# Reading a greasy helical face on a winged helix-turn-helix domain

The site poses a mixed chemical problem. Its core is nonpolar, built from aliphatic and aromatic side chains on helices, and a binder must cover it with grease of the right size. Acidic and basic residues ring that core, and a neighbouring loop exposes backbone polar groups that want hydrogen-bonding partners.

The target is a winged helix-turn-helix domain-containing protein from Aurantimonas coralicida, a fold best known for binding DNA. The binder is a 65-residue minibinder. Every complex here is a computed model, and each edit is judged from that model, not from a binding measurement.

Target sequence: MIGREDLWAEIILNLYVGRDSAISIARLIERIRAHGSSDYSRLGLSTVRAHIIGLQKAGFGILTSPRVGVWMAADDDERLDVIEELRGQVHALERRMAAINQGKCALRTCRAELPEKVLRRRGLYCSPGHRYQAAIGRGKS

Starting binder: EFSFIRALVEFKRIAHKDKDLKEIVAIIDGDGSLDRFLRRARKYRDRFRGNPELAELFEKLEERA

Modelled complex:
Amino acid sequence: MIGREDLWAEIILNLYVGRDSAISIARLIERIRAHGSSDYSRLGLSTVRAHIIGLQKAGFGILTSPRVGVWMAADDDERLDVIEELRGQVHALERRMAAINQGKCALRTCRAELPEKVLRRRGLYCSPGHRYQAAIGRGKS
Amino acid sequence: EFSFIRALVEFKRIAHKDKDLKEIVAIIDGDGSLDRFLRRARKYRDRFRGNPELAELFEKLEERA
């Protein structure tokens, strides 16, 4: 039975430091399996991806880029470069959500026309209070 | 929280920066098993004794093993 922390250790041990030494997740799986341990013989791509995201959420410097692969951050510049890439993706999603929402508050119980200031910054809610209420409602379902 | 994982990440990152610890880097980059890593790294403990941060991190890793 494989624990999360044991698998996280195996991932970290088999990654290289630095963007220039990035490897694919498939290669990472191959490296983990090279120990001959049967515990990892069925390790799949989706499972390793989920754990890499978990490591990132926990604040460890595991970086990914679609064209590059996965690696451990060598310095803060590499962290910041990936953060800017992710920020661009977030902005693109926010633009798409705002367009879908047709300029109205995204809270089901509101739907009022959004103020111009909110629209200009691509916000979805009339107020922080309505954003919070929408988040609570999603958690209840 | 996650103190073992944090120690492992920091040990690997700091060791990789120190060009005088090339053998430790080779162990880190060439072995994905924690048990093998610890056994091999112990042989080179004198090589990172002059780096107290690495020595402290290694003790944390050994406590888990």
């Amino acid at each position: 039975m494989i624990g999360r922390e044991d698998l996280w250790a195996e991932i970290i041990l088999n990654l290289y430091v630095g963007r220039d030494s990035a490897i694919s997740i498939a290669r990472l799986i191959e490296r983990i399996r090279a120990h001959g341990s049967s515990d990892y013989s069925r390790l799949g791509l989706s499972t390793v991806r989920a754990h890499i995201i978990g490591l990132q959420k926990a604040g460890f410097g595991i970086l990914t880029s679609p064209r590059v692969g996965v690696w451990m951050a060598a310095d803060d510049d590499e962290r910041l470069d990936v953060i800017e890439e992710l920020r661009g993706q977030v902005h693109a999603l926010e633009r798409r959500m705002a367009a879908i929402n047709q300029g109205k508050c995204a809270l089901r119980t509101c739907r009022a026309e959004l103020p111009e200031k909110v629209l200009r910054r691509r916000g979805l809610y009339c107020s922080p209070g309505h954003r919070y209420q929408a988040a609570i409602g999603r958690g209840k379902s | 929280e996650f103190s073992f994982i944090r120690a492992l990440v920091e040990f690997k990152r700091i060791a990789h920066k120190d060009k005088d610890l090339k053998e430790i880097v080779a162990i880190i980059d060439g072995d994905g098993s924690l048990d093998r890593f610890l056994r091999r790294a112990r042989k080179y403990r004198d090589r990172f004794r002059g780096n107290p941060e690495l020595a402290e991190l290694f003790e944390k890793l050994e406590e888990r093993a």

In the starting model, binder helix 1 does most of the work. Its Ile5, Leu8 and Val9 cover target residues Trp8, Ala9, Ile12 and Phe60, while the side chain of binder Lys12 hydrogen-bonds to the target backbone at Ile12, Leu13 and Leu15. Binder Phe2 lies against target Trp8, binder helix 3 reaches target Leu13 through Leu34 and Phe37, and binder Arg64 forms a salt bridge with target Glu5.

## The middle of helix 1

Trial 1 applies p.Val9Ala + p.Arg13Val to the starting design. The interface with the target is plausibly more stable, by prediction, and the pair becomes the current lead. Val9 touched target Ile12, Phe60 and Met72; Ala9 keeps only Ile12. Arg13 grazed target Ala73, whereas Val13 lightly meets Val17, Met72, Ala73 and Ala74. An uncharged side chain probably suits that nonpolar patch better than arginine, though the two edits are not separated.

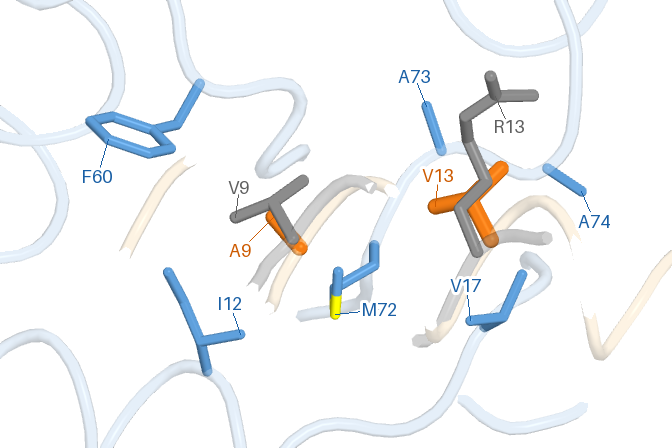
Close-up of p.Val9Ala + p.Arg13Val, with the old side chains in gray, the new ones in orange and target residues Ile12, Val17, Phe60, Met72, Ala73 and Ala74 in blue. Here and below, any dashes link polar atoms that lie close in one sampled model; the text follows the consensus of the predictions, so the two can differ.

Trial 2 applies p.Ala9Val + p.Val13Arg + p.His16Gln to the current lead. On the target this is a probable impairment, and a large one: the model no longer places the binder with confidence, and the lead stays. The first two edits restore starting residues, which did support a modelled interface. Suspicion therefore falls on p.His16Gln, alone or in combination. His16 had rested against target Val17, and glutamine may be too polar a replacement there.

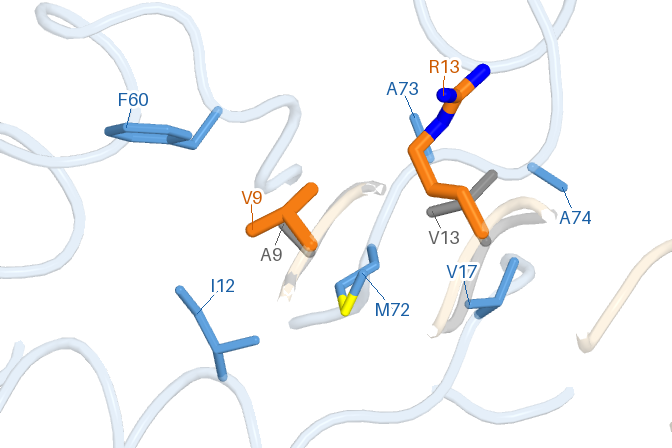
Close-up of p.Ala9Val + p.Val13Arg, with target residues Ile12, Val17, Phe60, Met72, Ala73 and Ala74.

## Lys12 and its neighbours

Trial 3 applies p.Phe2Gln + p.Ala9Leu + p.Lys12Tyr to the current lead. Relative to that lead, predicted binding deteriorates badly, with no reliable placement of the binder, so the lead is kept. Three contacts are disturbed at once: Phe2 on target Trp8, Ala9 on target Ile12, and the Lys12 hydrogen bonds to the target loop backbone. Polar glutamine is a plausible poor match for Trp8, but the trial cannot say which edit does the damage.

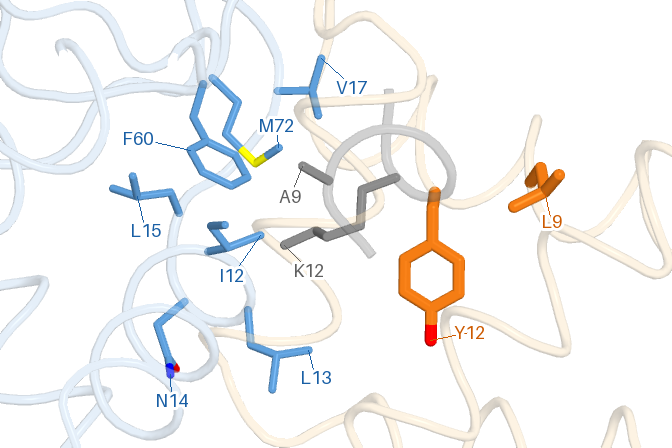
Close-up of p.Lys12Tyr and p.Ala9Leu, laid onto the earlier design's pose, with target residues Ile12, Leu13, Asn14, Leu15, Val17, Phe60 and Met72.

Trial 4 applies p.Phe4Val + p.Leu8Phe + p.Val13Phe to the current lead. The interface is plausibly far less stable in the prediction; the pose is lost and the lead is unchanged. Phe4 had no steady target contact, but Leu8 covered target Ile12 and Leu13, and Val13 lightly met the Val17 to Ala74 patch. All three replacements are nonpolar, so polarity is not the issue. The added bulk of two phenylalanines may be.

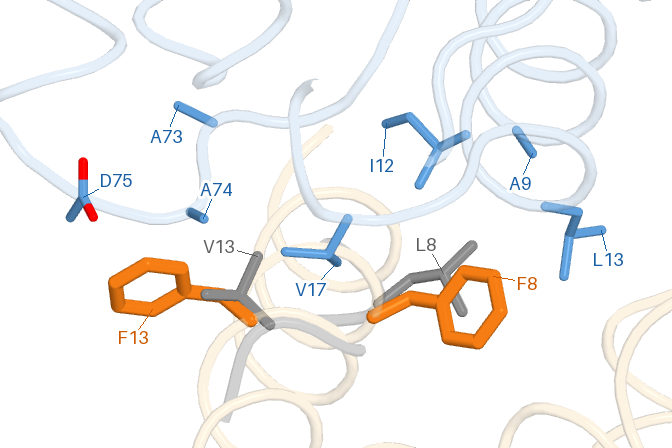
Close-up of p.Val13Phe and p.Leu8Phe, with target residues Ala9, Ile12, Leu13, Val17, Ala73, Ala74 and Asp75.

Trial 5 applies p.Ile5Leu + p.Lys12Tyr to the current lead. On the target this is a probable impairment, and the lead stands. The modelled pose shifts. Tyr12 still hydrogen-bonds to the target backbone at Leu13 and Leu15 but gives up Ile12, while Leu5 largely keeps the surroundings of Ile5. Binder Arg40 and Lys43 gain salt bridges with target Glu5 and Asp6, yet Leu8 loses target Ile12 and Phe37 loses target Leu13. The new charge pairs apparently do not repay the lost nonpolar contact.

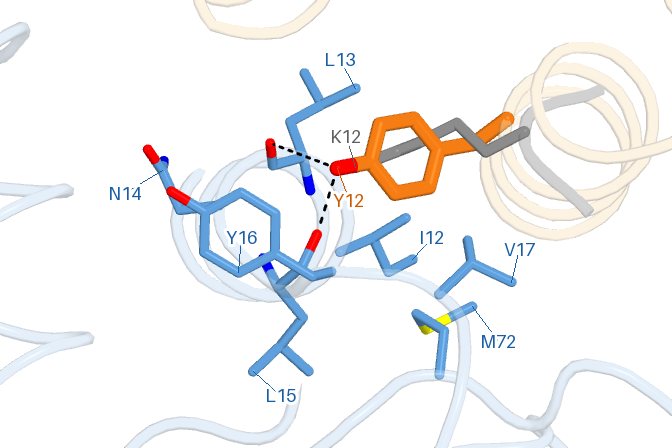
Close-up of p.Lys12Tyr, with target residues Ile12, Leu13, Asn14, Leu15, Tyr16, Val17 and Met72.

Trial 6 applies p.Lys12Tyr + p.Val13Phe to the current lead. Relative to that lead, predicted binding deteriorates, and the edits are not carried forward. The pose shifts again. Tyr12 now hydrogen-bonds only to the target backbone at Leu15, and Phe13 grazes Ala73 and Ala74 without reaching Val17 or Met72. Arg40 again pairs with target Glu5, while Leu8 and Phe37 lose the same partners as in trial 5. Tyrosine seems a poor stand-in for lysine's hydrogen bonding here.

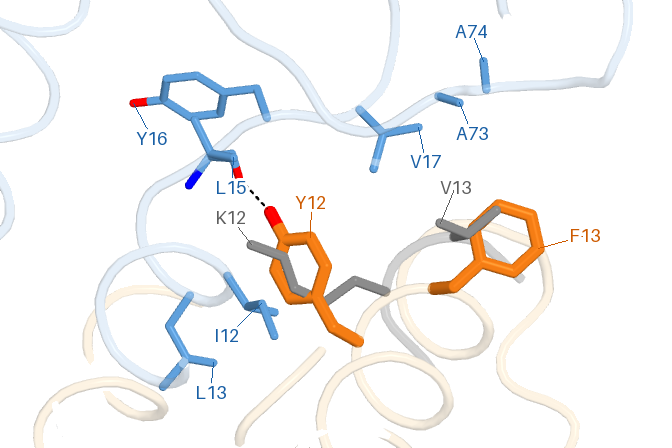
Close-up of p.Lys12Tyr + p.Val13Phe, with target residues Ile12, Leu13, Leu15, Tyr16, Val17, Ala73 and Ala74.

## The end of helix 1 and the loop before helix 3

Trial 7 applies p.Lys17Phe + p.Asp31Asn to the current lead. The interface is plausibly less stable, by prediction, and the lead stays. The contacts do not explain this: Phe17 rests more firmly on target Ala74 than Lys17 did, Asn31 keeps the light touch on target His35, and Lys12 even gains contact with target Ile12.

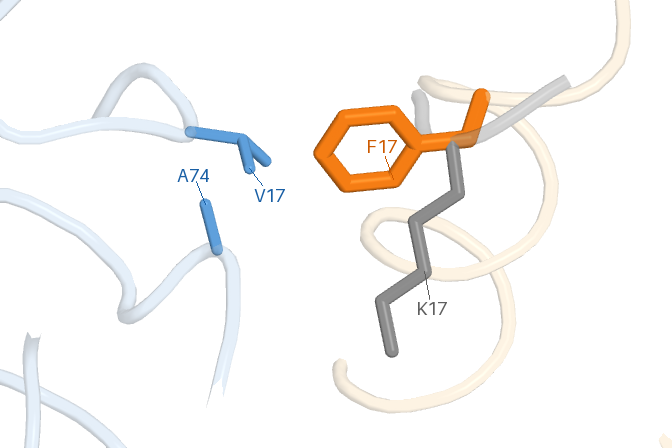
Close-up of p.Lys17Phe, with target residues Val17 and Ala74.

Trial 8 applies p.Ile5Phe + p.Ser33Phe to the current lead. On the target this is a probable and severe impairment, with no dependable pose, and the lead is retained. Ile5 had been lodged among target Glu5, Trp8, Ile12 and Phe60, and Ser33 sat lightly near Leu13 and His35. Both edits add a large aromatic ring, and one or both may simply be too big.

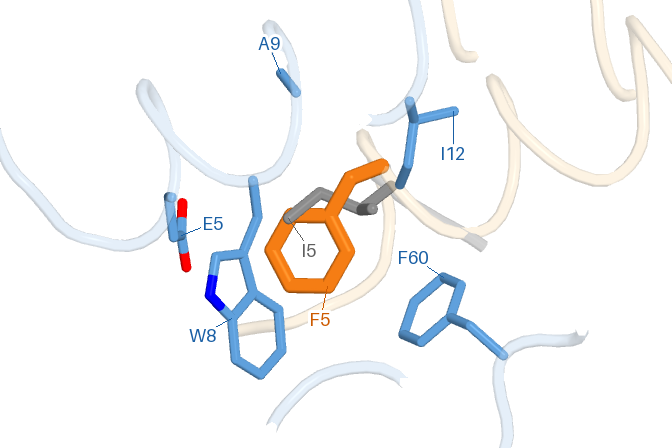
Close-up of p.Ile5Phe, with target residues Glu5, Trp8, Ala9, Ile12 and Phe60.

Trial 9 applies p.Ala9Gly + p.Ser33Asn to the current lead. Relative to that lead, predicted binding deteriorates, so neither edit is kept. Gly9 only grazes target Ile12 and Met72, where Ala9 had firm contact with Ile12. Asn33 keeps the light contacts of Ser33, and nearby Asp31 gains target His35. The missing methyl group at position 9 is a reasonable suspect.

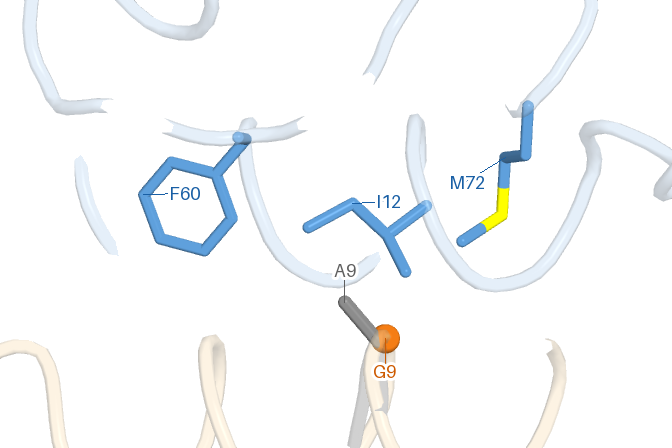
Close-up of p.Ala9Gly, with target residues Ile12, Phe60 and Met72.

## From the N-terminus along helix 1

Trial 10 applies p.Phe2His + p.Lys12Leu to the current lead. The interface is plausibly less stable in the prediction, and the lead is unchanged. His2 still lies against target Trp8. Leu12 covers target Ile12, Val17 and Met72, but its side chain cannot hydrogen-bond to the loop backbone as Lys12 did, which may be the cost. The pose also shifts: Lys43 and Tyr44 pick up target Asp6, while Leu8 loses Ile12 and Phe37 loses Leu13.

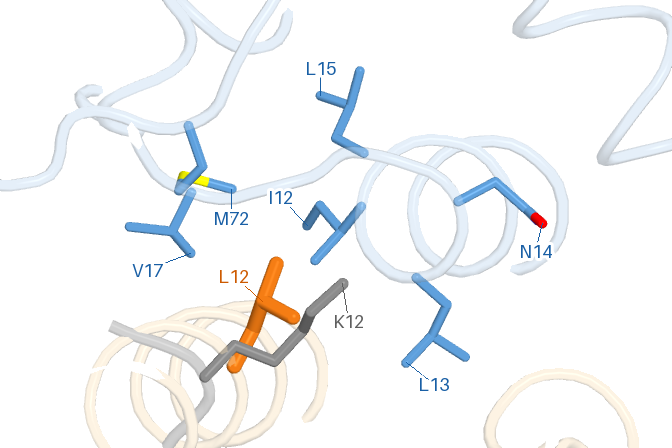
Close-up of p.Lys12Leu, with target residues Ile12, Leu13, Asn14, Leu15, Val17 and Met72.

Trial 11 applies p.Phe2Met + p.Leu8Glu to the current lead. On the target this is a probable impairment, and the lead stands. Contacts are gained, not lost: Met2 reaches target Phe60 as well as Trp8, Glu8 hydrogen-bonds to the backbone of Leu13, and Asp29 forms a salt bridge with target Arg31. The likely penalty is Glu8's negative charge, now set against nonpolar Ala9 and Ile12.

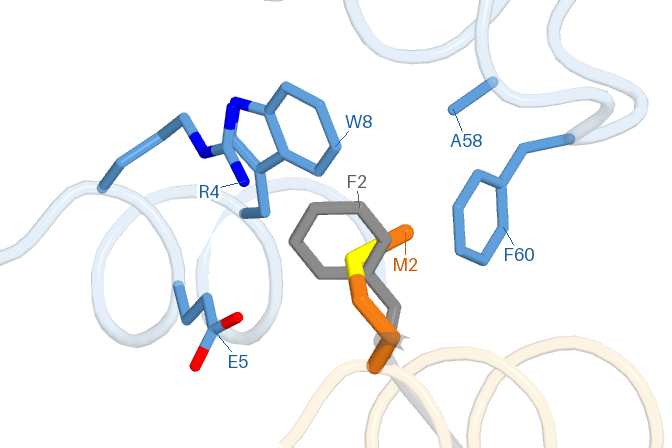
Close-up of p.Phe2Met, with target residues Arg4, Glu5, Trp8, Ala58 and Phe60.

Trial 12 applies p.His16Phe + p.Arg64Ala to the current lead. Relative to that lead, predicted binding deteriorates, and the edits are dropped. Phe16 keeps target Val17 and adds Ala74, so its contacts do not account for the result. Position 64 has no steady target contact before or after. Still, p.Arg64Ala removes a positive charge that paired with target Glu5 in the starting model, which may matter.

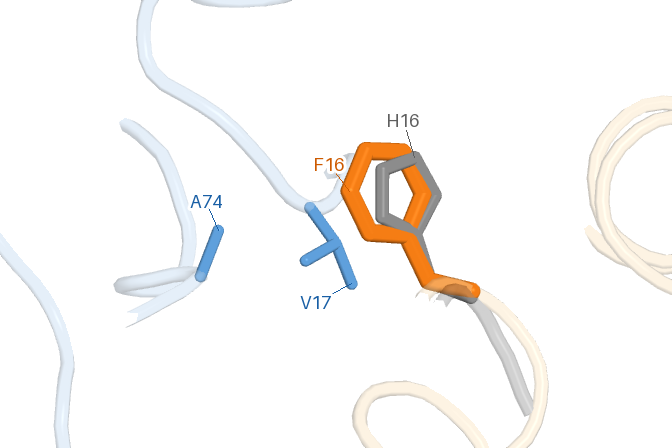
Close-up of p.His16Phe, with target residues Val17 and Ala74.

Trial 13 applies p.Phe2Lys + p.Phe4Met + p.Lys12Glu to the current lead. The interface is plausibly far less stable, by prediction: the pose is lost and the lead stays. Lys2 puts a charge where an aromatic ring met target Trp8, and Glu12 reverses the charge of the residue that held the loop backbone. Either could be responsible; the trial does not separate them.

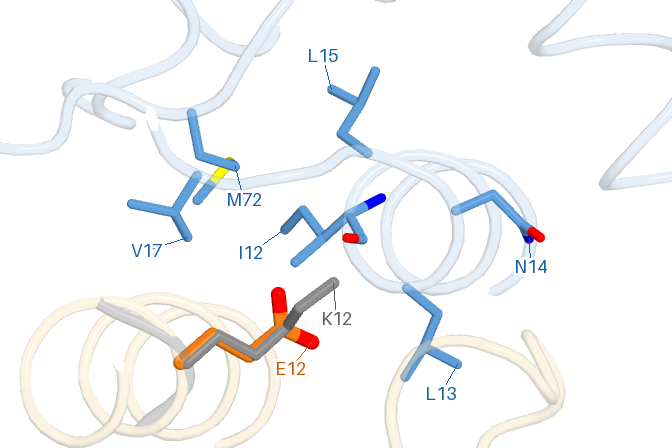
Close-up of p.Lys12Glu, with target residues Ile12, Leu13, Asn14, Leu15, Val17 and Met72.

## The start of helix 1, then helices 2 and 3

Trial 14 applies p.Phe4Tyr + p.Arg6Met to the current lead. On the target this is a probable impairment, and the lead is kept. Tyr4 gains a faint touch on target Glu5 and Ala9, and Met6 covers target Phe60 much as Arg6 did. These small changes do not explain the outcome.

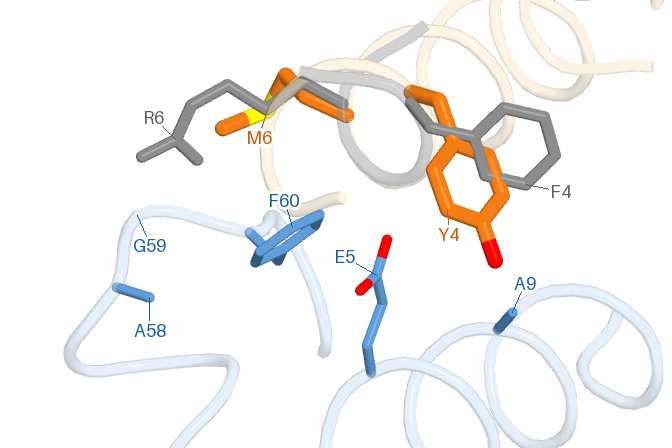
Close-up of p.Arg6Met and p.Phe4Tyr, with target residues Glu5, Ala9, Ala58, Gly59 and Phe60.

Trial 15 applies p.Ile5Ala + p.Asp29Asn + p.Ala41Ile to the current lead. Relative to that lead, predicted binding improves, and this design becomes the new lead. Ala5 keeps only target Phe60 of the contacts Ile5 had, but neighbouring Phe4 now rests on target Ala9 and makes a backbone hydrogen bond to Glu5. The Asn29 side chain hydrogen-bonds to the backbone of target Leu13, replacing a backbone hydrogen bond from Asp29 to Arg31. Ile41 touches nothing on the target. A smaller residue at position 5 may relieve crowding, but the three edits share the credit.

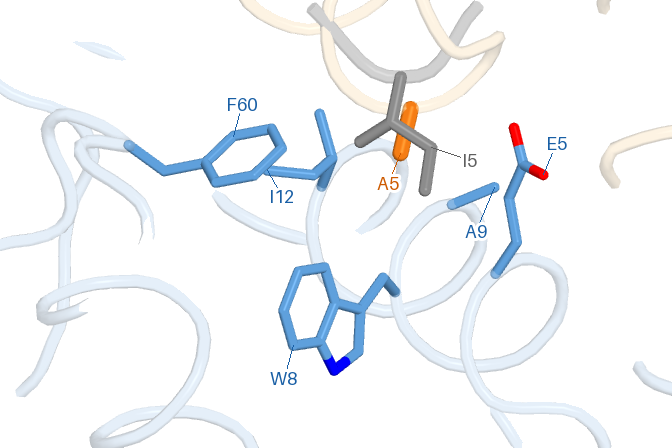
Close-up of p.Ile5Ala, with target residues Glu5, Trp8, Ala9, Ile12 and Phe60.

Trial 16 applies p.Ser33Thr + p.Phe37Lys to the current lead. The interface is plausibly more stable in the prediction, and the pair is carried forward. The contacts give no clear reason. Thr33 spreads light contact over target His35, Gly36 and Ser37, where Ser33 rested on His35. Lys37 still lies along target Leu13, though its positive charge sits near that of Arg31. Around them, Lys12 gains Ile12, Asn29 trades Leu13 for Tyr16, and the backbone hydrogen bond of Gly32 moves from Asn14 to His35.

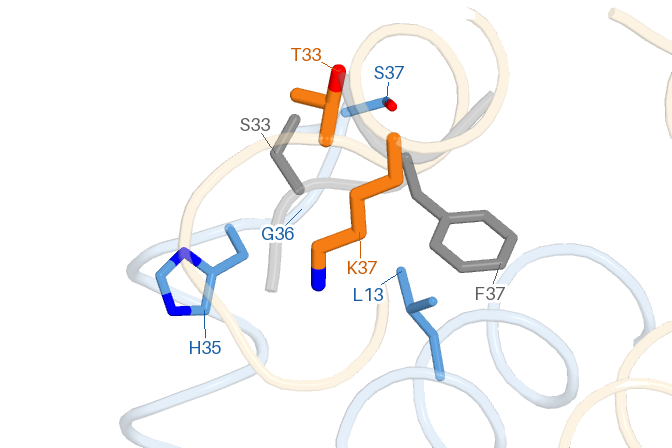
Close-up of p.Ser33Thr + p.Phe37Lys, with target residues Leu13, His35, Gly36 and Ser37.

## The assembled interface

The design from trial 16 is the overall best, predicted to be far better than the starting binder, with a confidently modelled interface. It carries p.Ile5Ala, p.Val9Ala, p.Arg13Val, p.Asp29Asn, p.Ser33Thr, p.Phe37Lys and p.Ala41Ile.

Final binder: EFSFARALAEFKVIAHKDKDLKEIVAIINGDGTLDRKLRRIRKYRDRFRGNPELAELFEKLEERA

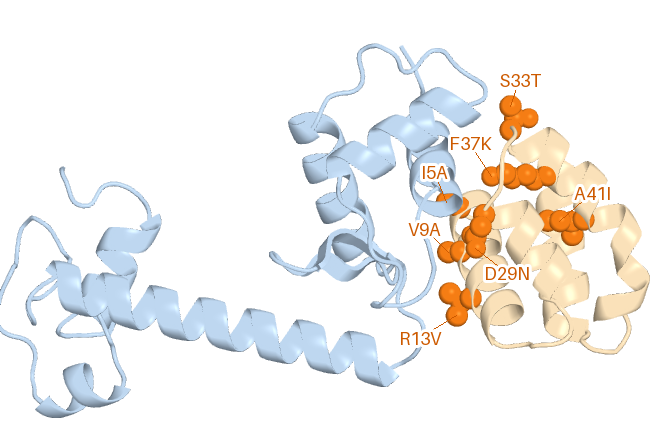
The whole final complex, with the target in pale blue, the binder in pale orange and the side chains that differ from the start as orange spheres.

## What this target wants from a binder

The predictions favor a helix 1 that is greasy but not bulky. Small alanines at positions 5 and 9 belong to the best design, facing target Phe60 and Ile12. Larger residues at both positions, and glycine at 9, appear only in trials that fare worse, always alongside other edits. Leu8 is best left as it is, covering Ala9, Ile12 and Leu13; neither phenylalanine nor glutamate helps there. Valine at 13 suits the patch around Met72 and Ala73 better than the alternatives tried, with the same caveat about companions.

Lys12 is the most consistent lesson. Tyrosine, leucine and glutamate each accompany a predicted loss, which favors a long, positively charged side chain that hydrogen-bonds to the loop backbone at Ile12, Leu13 and Leu15.

At the N-terminus, keeping Phe2 against Trp8 and Phe4 near Ala9 is favored, since no replacement accompanies a gain. His16, beside Val17, is also better kept. At the acidic edge, Arg64 pairs with Glu5 and Asp6 in the final model, so a positive charge there looks sensible.

Helices 2 and 3 are less settled. Asn29, Thr33 and Lys37 all come with gains, but none was tested alone, and Lys37 sits uneasily close to Arg31. What to avoid is clearer: large aromatic rings at positions 5, 8 and 13, charge against the nonpolar core, and the assumption that more contacts mean stronger binding. Several trials here gain contacts and are still predicted to bind less well.